User: The target is a metal ABC transporter ATP-binding protein from an unclassified Methanoregula.

Target sequence: MPVDGLANNRPVCLRADNISFSYGGDRVLENISLSIRQEEFVGIAGLNGSGKTTLLKILVGLLRPDTGTVEFTCHKGECEGRIPCRPCIGYVPQQAALRQQQFPVTVREVVAMGAYGQSGLFSRQTKDDIRIIDKTIAEAGLGRVAGELFSDLSGGQQQRVLIARALVGNPHILALDEPTNGVDARSKEEFYSLLSHLHSTHKLTVLLILHDLTELSRTMERIIFLHHRIIYDGPAAALGPDGLWNLMVRAGKE

Starting minibinder: MRRYRIVAEFIPYGGQRYVRLFAFLDDGGMYFQDFPVDPDDTDEERLAAEALRRFLRLIREAE

Backbone model:
């Protein structure tokens, strides 16, 4: 079994084998294979147009690859009688996609949207759901703004609301697509502090697409550098001070 | 008089596409339902309107 150089004894929770994908004939991903272990904190980096968002969407099941397979492994017992046991993945999309959520909804209501069941059947929110929603809001540091409109919040606060929405479903994997894009430096620091806390206390597996290549490398165990193919997949510490710059130069040569 | 604030999202999932509807009530409660749709159908306004009619019927029947 290949050595990932990280959390060696933890089970694989997500495996992609020979993934390829094209948009209208334009090859976006070519022969991608990788494994993610439980409780890893993985950064995905690369130049714009390198396939990062596409890869993340395929890994979390939002996009079907042209070839290859993705498997998520649940190491739990049987299902609770609704749907066959499946991994629960919390997805936080790019901020550009959030512009379409300008409806007058409160913070609590946005978080509540994450508490729906996996069945997709008609349901009414329960009192236990309300309790979980309020607990998740508090953990994200949003207690004071729970009744305010989502659209009235700062970009950093909005990102924390979307994390809470993704968490209220109690996921095993949290996948984030450029979550700090358009967020000021202080709010970015607070965001990464929250993410680090959630990773350690909830024992979450984190997949994070980096917006800014001046990333928090000490907090990330593993970096995948993407340019249609995996250019690098290994410990962030092994890259050295100029490592990401050198990978960018290699990718720019195409 | 019962008021609902309705939010709709289009969700891709596992090679399928859904209109996901939420109805928020004044008492803090919420109804929700996913409605499968043809992934190749791009008329989101019509799809949402069709799903909304079905959703409102379900809500009336539940109350």
């Amino acid at each position: 079994m290949p050595v990932d150089g990280l959390a060696n004894n933890r089970p694989v929770c997500l495996r992609a084998d020979n993934i390829s994908f094209s948009y209208g004939g334009d090859r976006v991903l070519e022969n991608i294979s990788l494994s993610i272990r439980q409780e890893e904190f993985v950064g995905i980096a690369g130049l714009n147009g390198s396939g990062k968002t596409t890869l993340l969407k395929i890994l979390v099941g939002l996009l079907r690859p042209d070839t290859g397979t993705v498997e998520f492994t649940c190491h739990k017992g049987e299902c609770e009688g609704r749907i066959p046991c499946r991994p629960c993945i919390g997805y936080v999309p790019q901020q550009a996609a959030l512009r379409q959520q300008q409806f007058p909804v409160t913070v609590r209501e946005v978080v509540a949207m994450g508490a729906y069941g996996q069945s997709g059947l008609f349901s009414r929110q329960t009192k236990d759901d309300i309790r979980i929603i309020d607990k998740t809001i508090a953990e994200a540091g949003l207690g004071r703004v729970a009744g305010e409109l989502f659209s009235d919040l700062s970009g950093g606060q909005q990102q924390r609301v979307l994390i809470a929405r993704a968490l209220v479903g109690n996921p095993h994997i949290l996948a984030l697509d450029e979550p700090t894009n358009g967020v000021d430096a202080r709010s970015k620091e607070e965001f990464y502090s929250l993410l680090s806390h959630l990773h350690s206390t909830h024992k979450l597996t984190v997949l994070l697409i980096l917006h800014d290549l001046t990333e928090l490398s000490r907090t990330m165990e593993r970096i995948i550098f993407l340019h249609h193919r995996i250019i690098y997949d290994g410990p962030a510490a092994a890259l050295g001070p100029d490592g990401l710059w050198n990978l960018m130069v290699r990718a720019g040569k195409e | 008089m019962r008021r609902y604030r309705i939010v709709a999202e289009f969700i891709p999932y596992g090679g399928q596409r859904y209109v996901r509807l939420f109805a928020f009530l004044d008492d803090g409660g919420m109804y929700f339902q996913d409605f499968p749709v043809d992934p190749d159908d791009t008329d989101e306004e019509r799809l949402a309107a069709e799903a909304l009619r079905r959703f409102l019927r379900l809500i009336r029947e539940a109350e």

Reply: All structures and outcomes discussed here are computed predictions, unverified by measurement.

User: Is Leu58Ile, in the binder's helix, harmful or helpful to the complex?

Reply: Neither; it is predicted to be roughly neutral. The edit moves a branch within a hydrophobic side chain, and neither version can be placed reliably on the target. The starting design remains the reference, the best so far, on which each step builds.

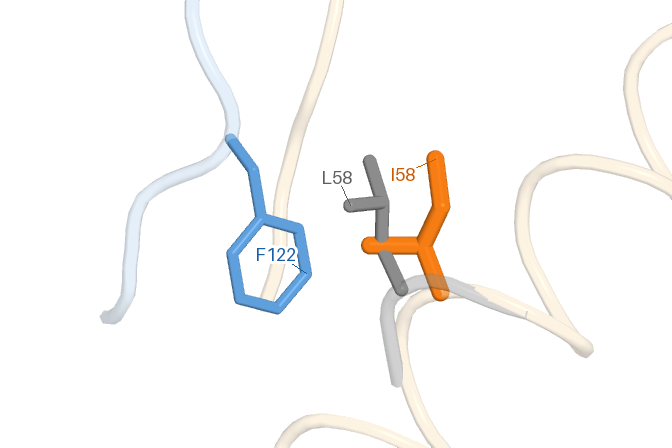
Binder edit Leu58Ile, with the old side chain in gray, the new one in orange and target Phe122 in blue. Only one of the repeated predictions is pictured each time, with dashes for its possible hydrogen bonds; some don't hold up in repeat predictions, and the text doesn't count them.

User: Will the target be bound less tightly after Arg5Gln, in the binder's first strand?

Reply: Yes, less tightly, by prediction. The edit removes a positive charge, but with the binding mode still uncertain, no contact explains the result. Arg5 stays.

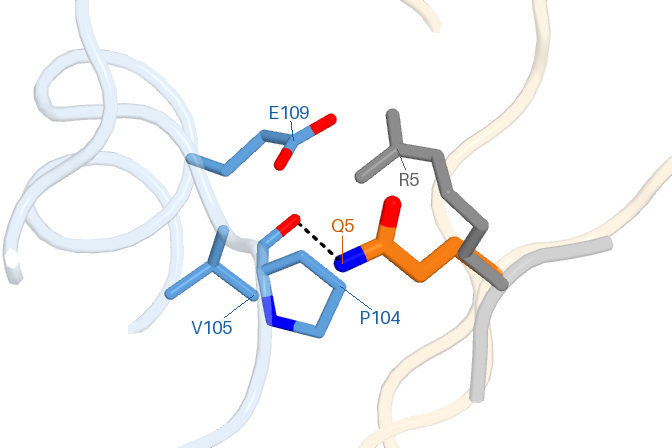
Arg5Gln with target Pro104, Val105 and Glu109.

User: Might Phe55Leu, in the helix, be expected to make binding poorer?

Reply: No; predicted binding is similar. Trading an aromatic ring for a smaller hydrophobic group leaves the binder's placement unresolved, and the reference is unchanged.

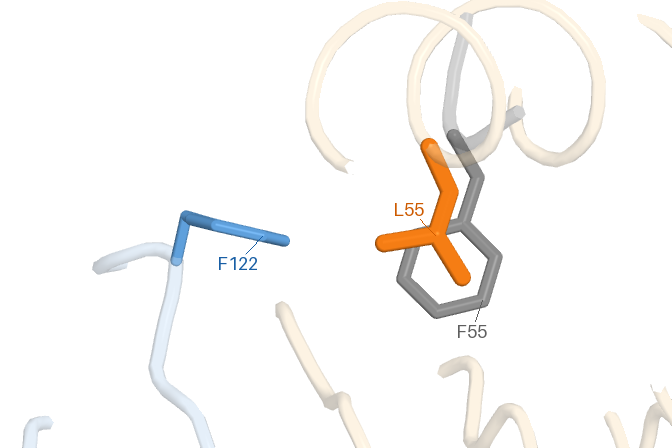
Phe55Leu with target Phe122.

User: True or false: Asp34Glu, in the third strand, strengthens binding.

Reply: True, predicted binding improves. The binder now has a credible position on the target, where Glu34 forms a salt bridge with target Arg86. Glutamate carries the same charge as aspartate on a longer side chain, so the extra reach probably helps. This becomes the reference.

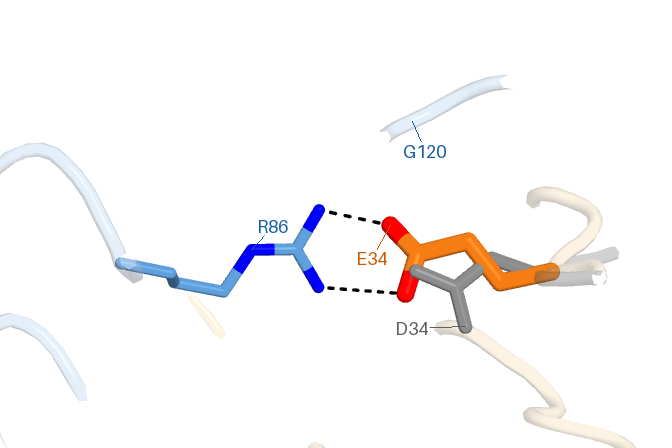
Asp34Glu with target Arg86 and Gly120.

User: What's the binding outcome of Met30Ser, in the same strand?

Reply: A predicted improvement. Methionine rests against target Ala112, Tyr116 and Gln125. Serine keeps the backbone pairing with Gln125 and replaces the packing with hydrogen bonds to Tyr116 and Gln125, while binder Phe22 gains contact with Tyr116. A small hydroxyl side chain seems to suit these polar partners, and may make room for Phe22. Ser30 carries forward.

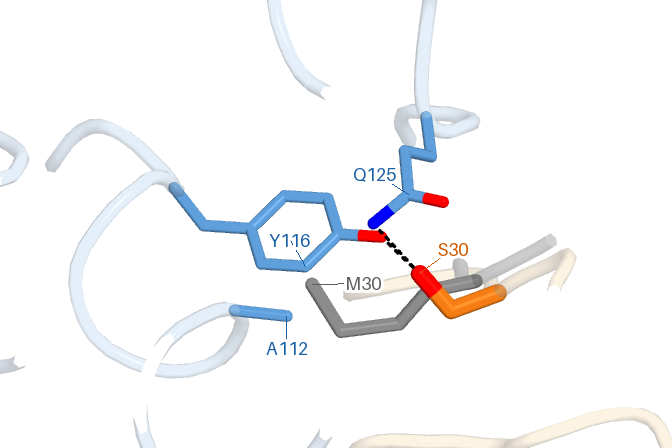
Met30Ser with target Ala112, Tyr116 and Gln125.

User: Is Ala8Pro + Tyr13Trp + Ile59Leu harmful or helpful?

Reply: Helpful, in the prediction. In the first strand, Ala8 has no lasting target contact, whereas Pro8 meets target Phe103. Further along, Tyr13 lies against target Gly61, Ile83, Pro84 and Arg86. Trp13 gives up Gly61 and adds packing with Leu62, Cys85 and Ile89, keeping a hydrogen bond to the Pro84 backbone but losing that to Cys85. In the helix, Leu59 touches target Phe122 as Ile59 does.

Elsewhere, binder Arg5 gains a hydrogen bond to the backbone of target Pro104 and binder Phe24 reaches target Val105, although binder Arg20 comes near the like-charged target Arg165. Broader hydrophobic contact plausibly explains the gain, but no single edit can be credited. All three enter the reference.

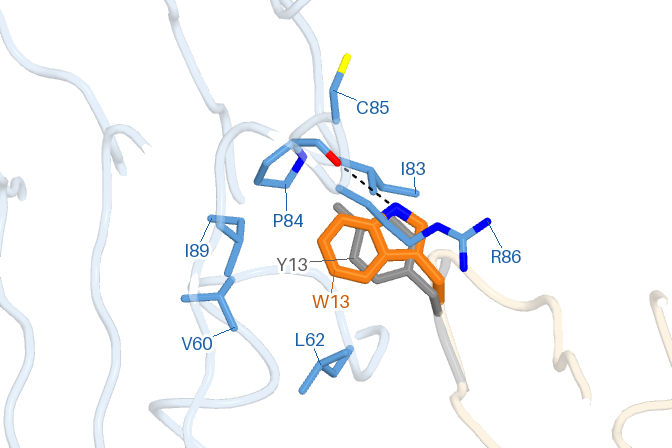
Tyr13Trp with target Val60, Leu62, Ile83, Pro84, Cys85, Arg86 and Ile89.

User: Will the target be bound less tightly after Tyr31Phe, in the third strand?

Reply: Yes, predicted binding is far weaker. The ring still lies against target Phe122 and Arg124, but without the hydroxyl the hydrogen bond to Arg124 disappears. Binder Trp13 also loses target Leu62, Ile83 and Ile89. New contacts from binder Arg5, Val7 and Pro12 apparently cannot make up for these losses. The reference stands.

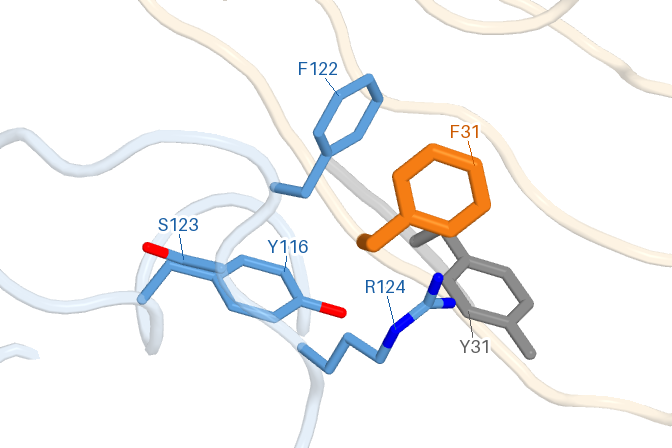
Tyr31Phe with target Tyr116, Phe122, Ser123 and Arg124.

User: Might the Gly14Pro variant be expected to bind more poorly?

Reply: Yes, much poorer binding is expected. Gly14, in a loop, makes a backbone hydrogen bond with target Gly61. Proline touches Gly61 without that bond, and binder Trp13 loses target Ile89. Proline lacks an amide hydrogen and restricts the backbone, either of which could upset this loop. Gly14 stays.

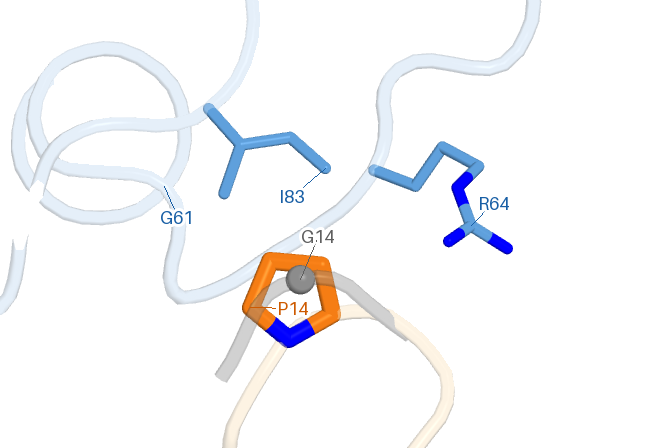
Gly14Pro with target Gly61, Arg64 and Ile83.

User: True or false: Gly29Asp + Tyr31Phe, both in the third strand, strengthens binding.

Reply: True, modelled binding improves. Gly29 only grazes target Gln125, whereas Asp29 lies against target Arg124 and forms a salt bridge with it. Phe31 again loses the hydrogen bond to Arg124 and keeps its ring contacts, but its backbone now bonds to target Tyr116. Binder Arg20 also bonds to the Tyr116 backbone.

Since Tyr31Phe alone does far worse on the same reference, Asp29 makes the difference, perhaps by giving Arg124 a replacement polar partner. Whether it would help alongside Tyr31 is unknown. The pair carries forward.

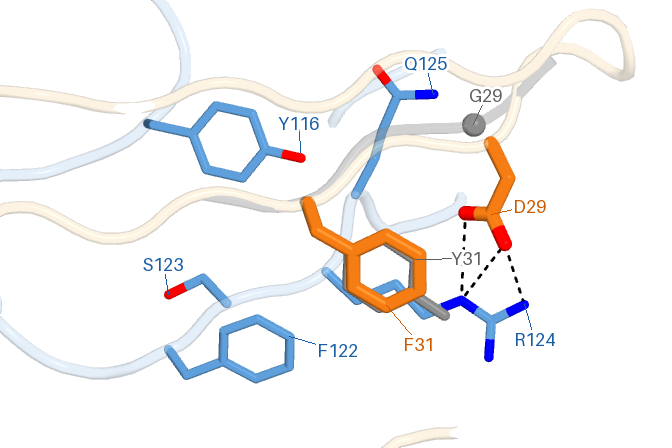
Gly29Asp + Tyr31Phe with target Tyr116, Phe122, Ser123, Arg124 and Gln125.

User: What's the binding outcome of Pro12Ala + Phe22Arg?

Reply: A large predicted reduction, leaving no dependable binding mode. In the reference, first-strand Pro12 only brushes target Leu62, while second-strand Phe22 sits against target Met113 and Tyr116. Putting a charge on that hydrophobic patch is the likelier cause, though this step does not separate the edits. Neither is kept.

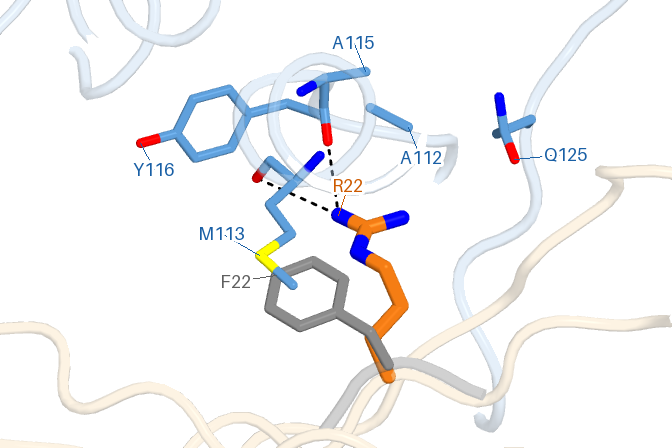
Phe22Arg with target Ala112, Met113, Ala115, Tyr116 and Gln125.

User: Is Arg5Gln + Phe24His + Phe31Glu harmful or helpful?

Reply: It is predicted to be very harmful, and the binder's placement becomes uncertain. In the reference, Arg5 forms a salt bridge with target Glu109, second-strand Phe24 covers target Val105, Glu109 and Met113, and Phe31 meets target Phe122 and Arg124. Removing the charge while making both aromatic sites polar probably weakens several anchors, in unknown proportions. The reference stands.

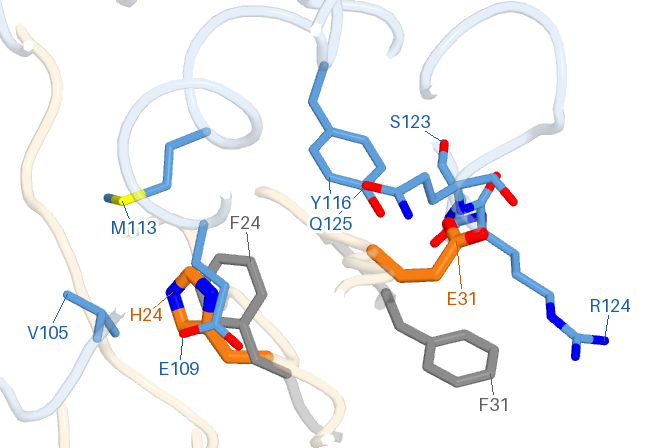
Phe24His + Phe31Glu, overlaid on the earlier design's pose, with target Val105, Glu109, Met113, Tyr116 and Arg124.

User: Will the target be bound less tightly after Arg5Tyr?

Reply: Yes, less tightly, as modelled. Tyrosine touches target Val105 and hydrogen-bonds to target Glu109, but gives up arginine's salt bridge to Glu109 and its bond to the target's Pro104 backbone. A positive side chain seems the better partner here, and Arg5 stays.

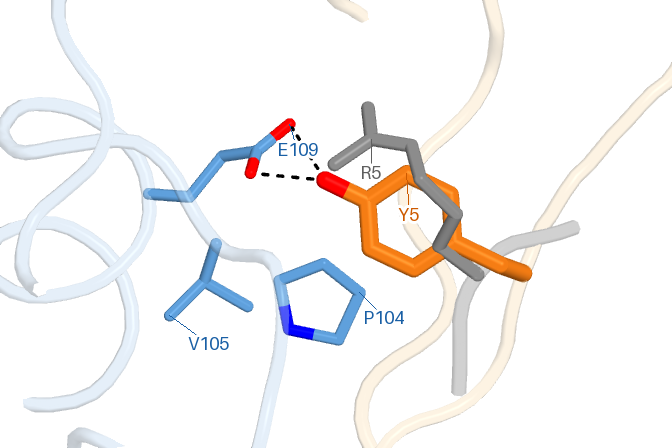
Arg5Tyr with target Pro104, Val105 and Glu109.

User: Might the Pro12Asp variant be expected to bind more poorly?

Reply: No; similar binding is expected. Both residues merely skim target Leu62, which may be why a charge is tolerated. The reference keeps Pro12.

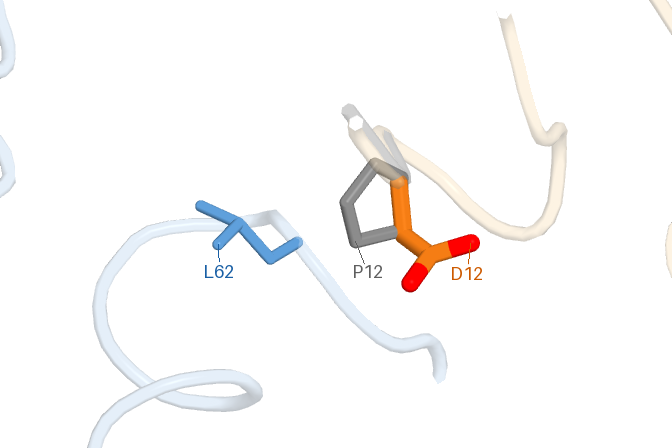
Pro12Asp with target Leu62.

User: True or false: Leu58Lys strengthens binding.

Reply: False; predicted binding is essentially unchanged. Lysine keeps the contact with target Phe122, presumably through its long hydrocarbon stem. Binder Asp29 and Phe32 lose packing against target Arg124 and Ser123, respectively, and binder Gln33 loses its bond to the Phe122 backbone, at no evident cost. Leu58 stays.

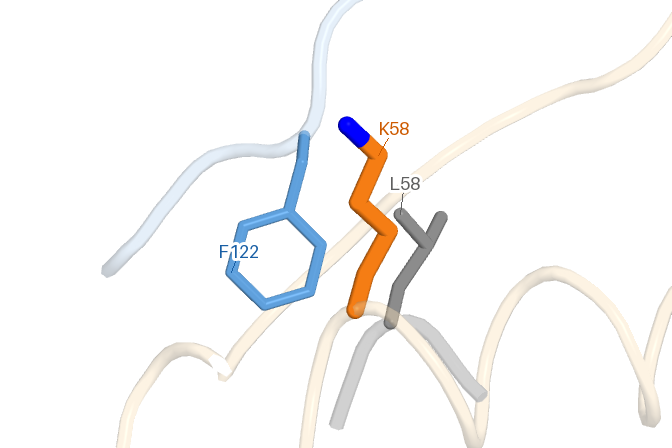
Leu58Lys with target Phe122.

User: What's the binding outcome of Arg5Tyr + Gly28Arg + Phe31Leu?

Reply: A large predicted reduction, with no reliable fit to the target. Arg5Tyr is already unfavorable alone. In the reference, the backbone of third-strand Gly28 bonds to target Gln125, which a bulky arginine might disturb, and leucine may cover target Phe122 and Arg124 less well than Phe31 does. Each edit's share is unclear, and none is kept.

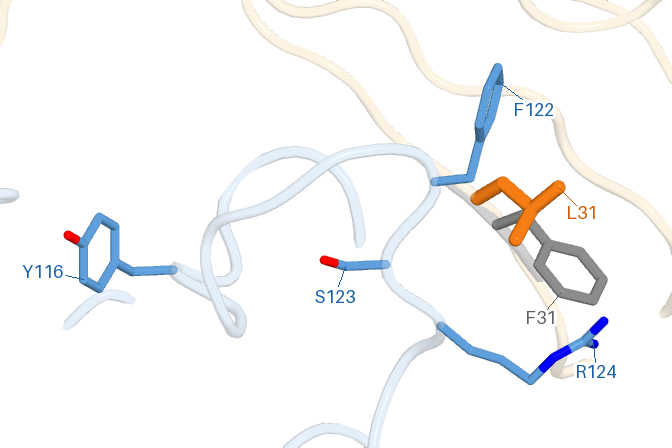
Phe31Leu with target Tyr116, Phe122, Ser123 and Arg124.

User: Is Val7Met, in the first strand, harmful or helpful?

Reply: Very harmful, by prediction. Methionine keeps valine's contact with target Phe103 and adds target Met113. However, binder Arg20 loses its bond to target Tyr116, binder Asp29 loses packing against target Arg124, and binder Arg2 approaches that same positive residue. The longer side chain may nudge the sheet out of position, so an extra local contact need not be a gain. Val7 stays.

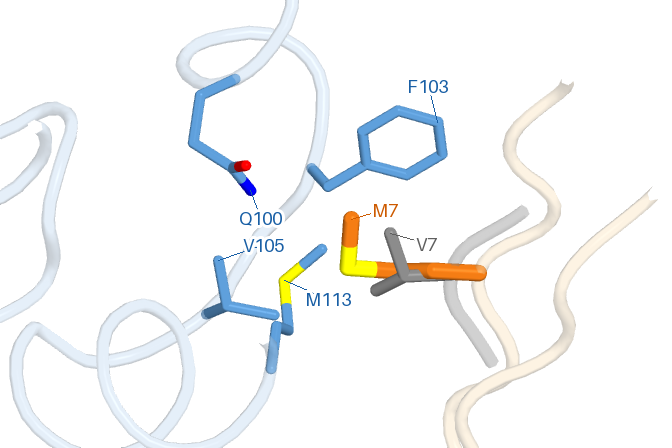
Val7Met with target Gln100, Phe103, Val105 and Met113.

User: Will the target be bound less tightly after Val7Glu?

Reply: Yes, far less tightly in the prediction, and the binding mode is no longer clear. Glutamate puts a charge where valine meets target Phe103. Together with the methionine result, this suggests that the site favors a compact, nonpolar side chain. The reference is unchanged.

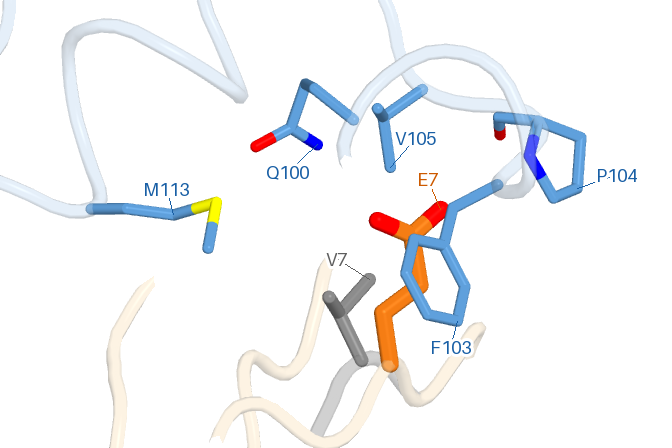
Val7Glu, overlaid on the earlier design's pose, with target Gln100, Phe103, Pro104, Val105 and Met113.

User: Which design is best overall?

Reply: The one carrying Ala8Pro + Tyr13Trp + Gly29Asp + Met30Ser + Tyr31Phe + Asp34Glu + Ile59Leu. It is predicted to bind far better than the start, with a confidently modelled interface.

Final sequence: MRRYRIVPEFIPWGGQRYVRLFAFLDDGDSFFQEFPVDPDDTDEERLAAEALRRFLRLLREAE

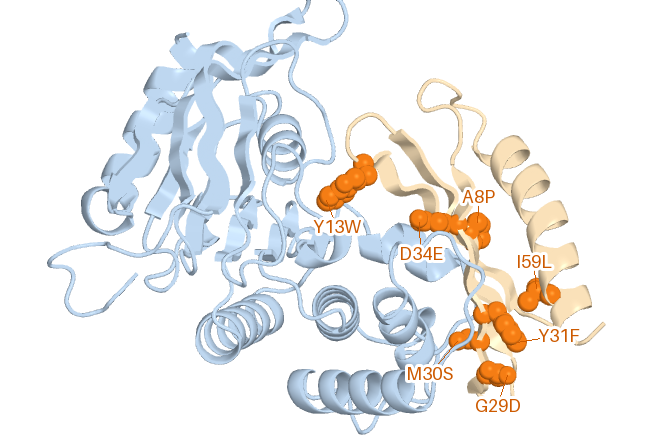
The final complex, with the target in pale blue, the binder in pale orange and side chains that differ from the start as orange spheres.

User: What does this target want from a binder?

Reply: The predictions favor a third strand whose backbone pairs with target Ser123 and Gln125. Along it, they favor small, polar Ser30 by target Tyr116, long, acidic Glu34 by target Arg86, and a polar partner for target Arg124, best supplied here by Asp29 alongside aromatic Phe31.

In the other strands, the favored design places positive Arg5 by target Glu109, compact Val7 and Pro8 against target Phe103, and large Trp13 among target Leu62, Ile83 and Ile89. Binder Phe22 and Phe24 cover the patch around target Met113, and Gly14 bonds to the target backbone from a loop. Binder helix residues Phe55, Leu58, Leu59 and Ala62 give target Phe122 a hydrophobic surface.

Binder positions 12 and 58 tolerate aspartate and lysine, respectively. The predictions disfavor longer or charged side chains at 7, proline at 14, losing the arginine at 5, and removing the Tyr31 hydroxyl without adding Asp29. Replacing the binder's phenylalanines at 22, 24 and 31 with charged or smaller residues also looks risky, though that evidence comes only from combined edits.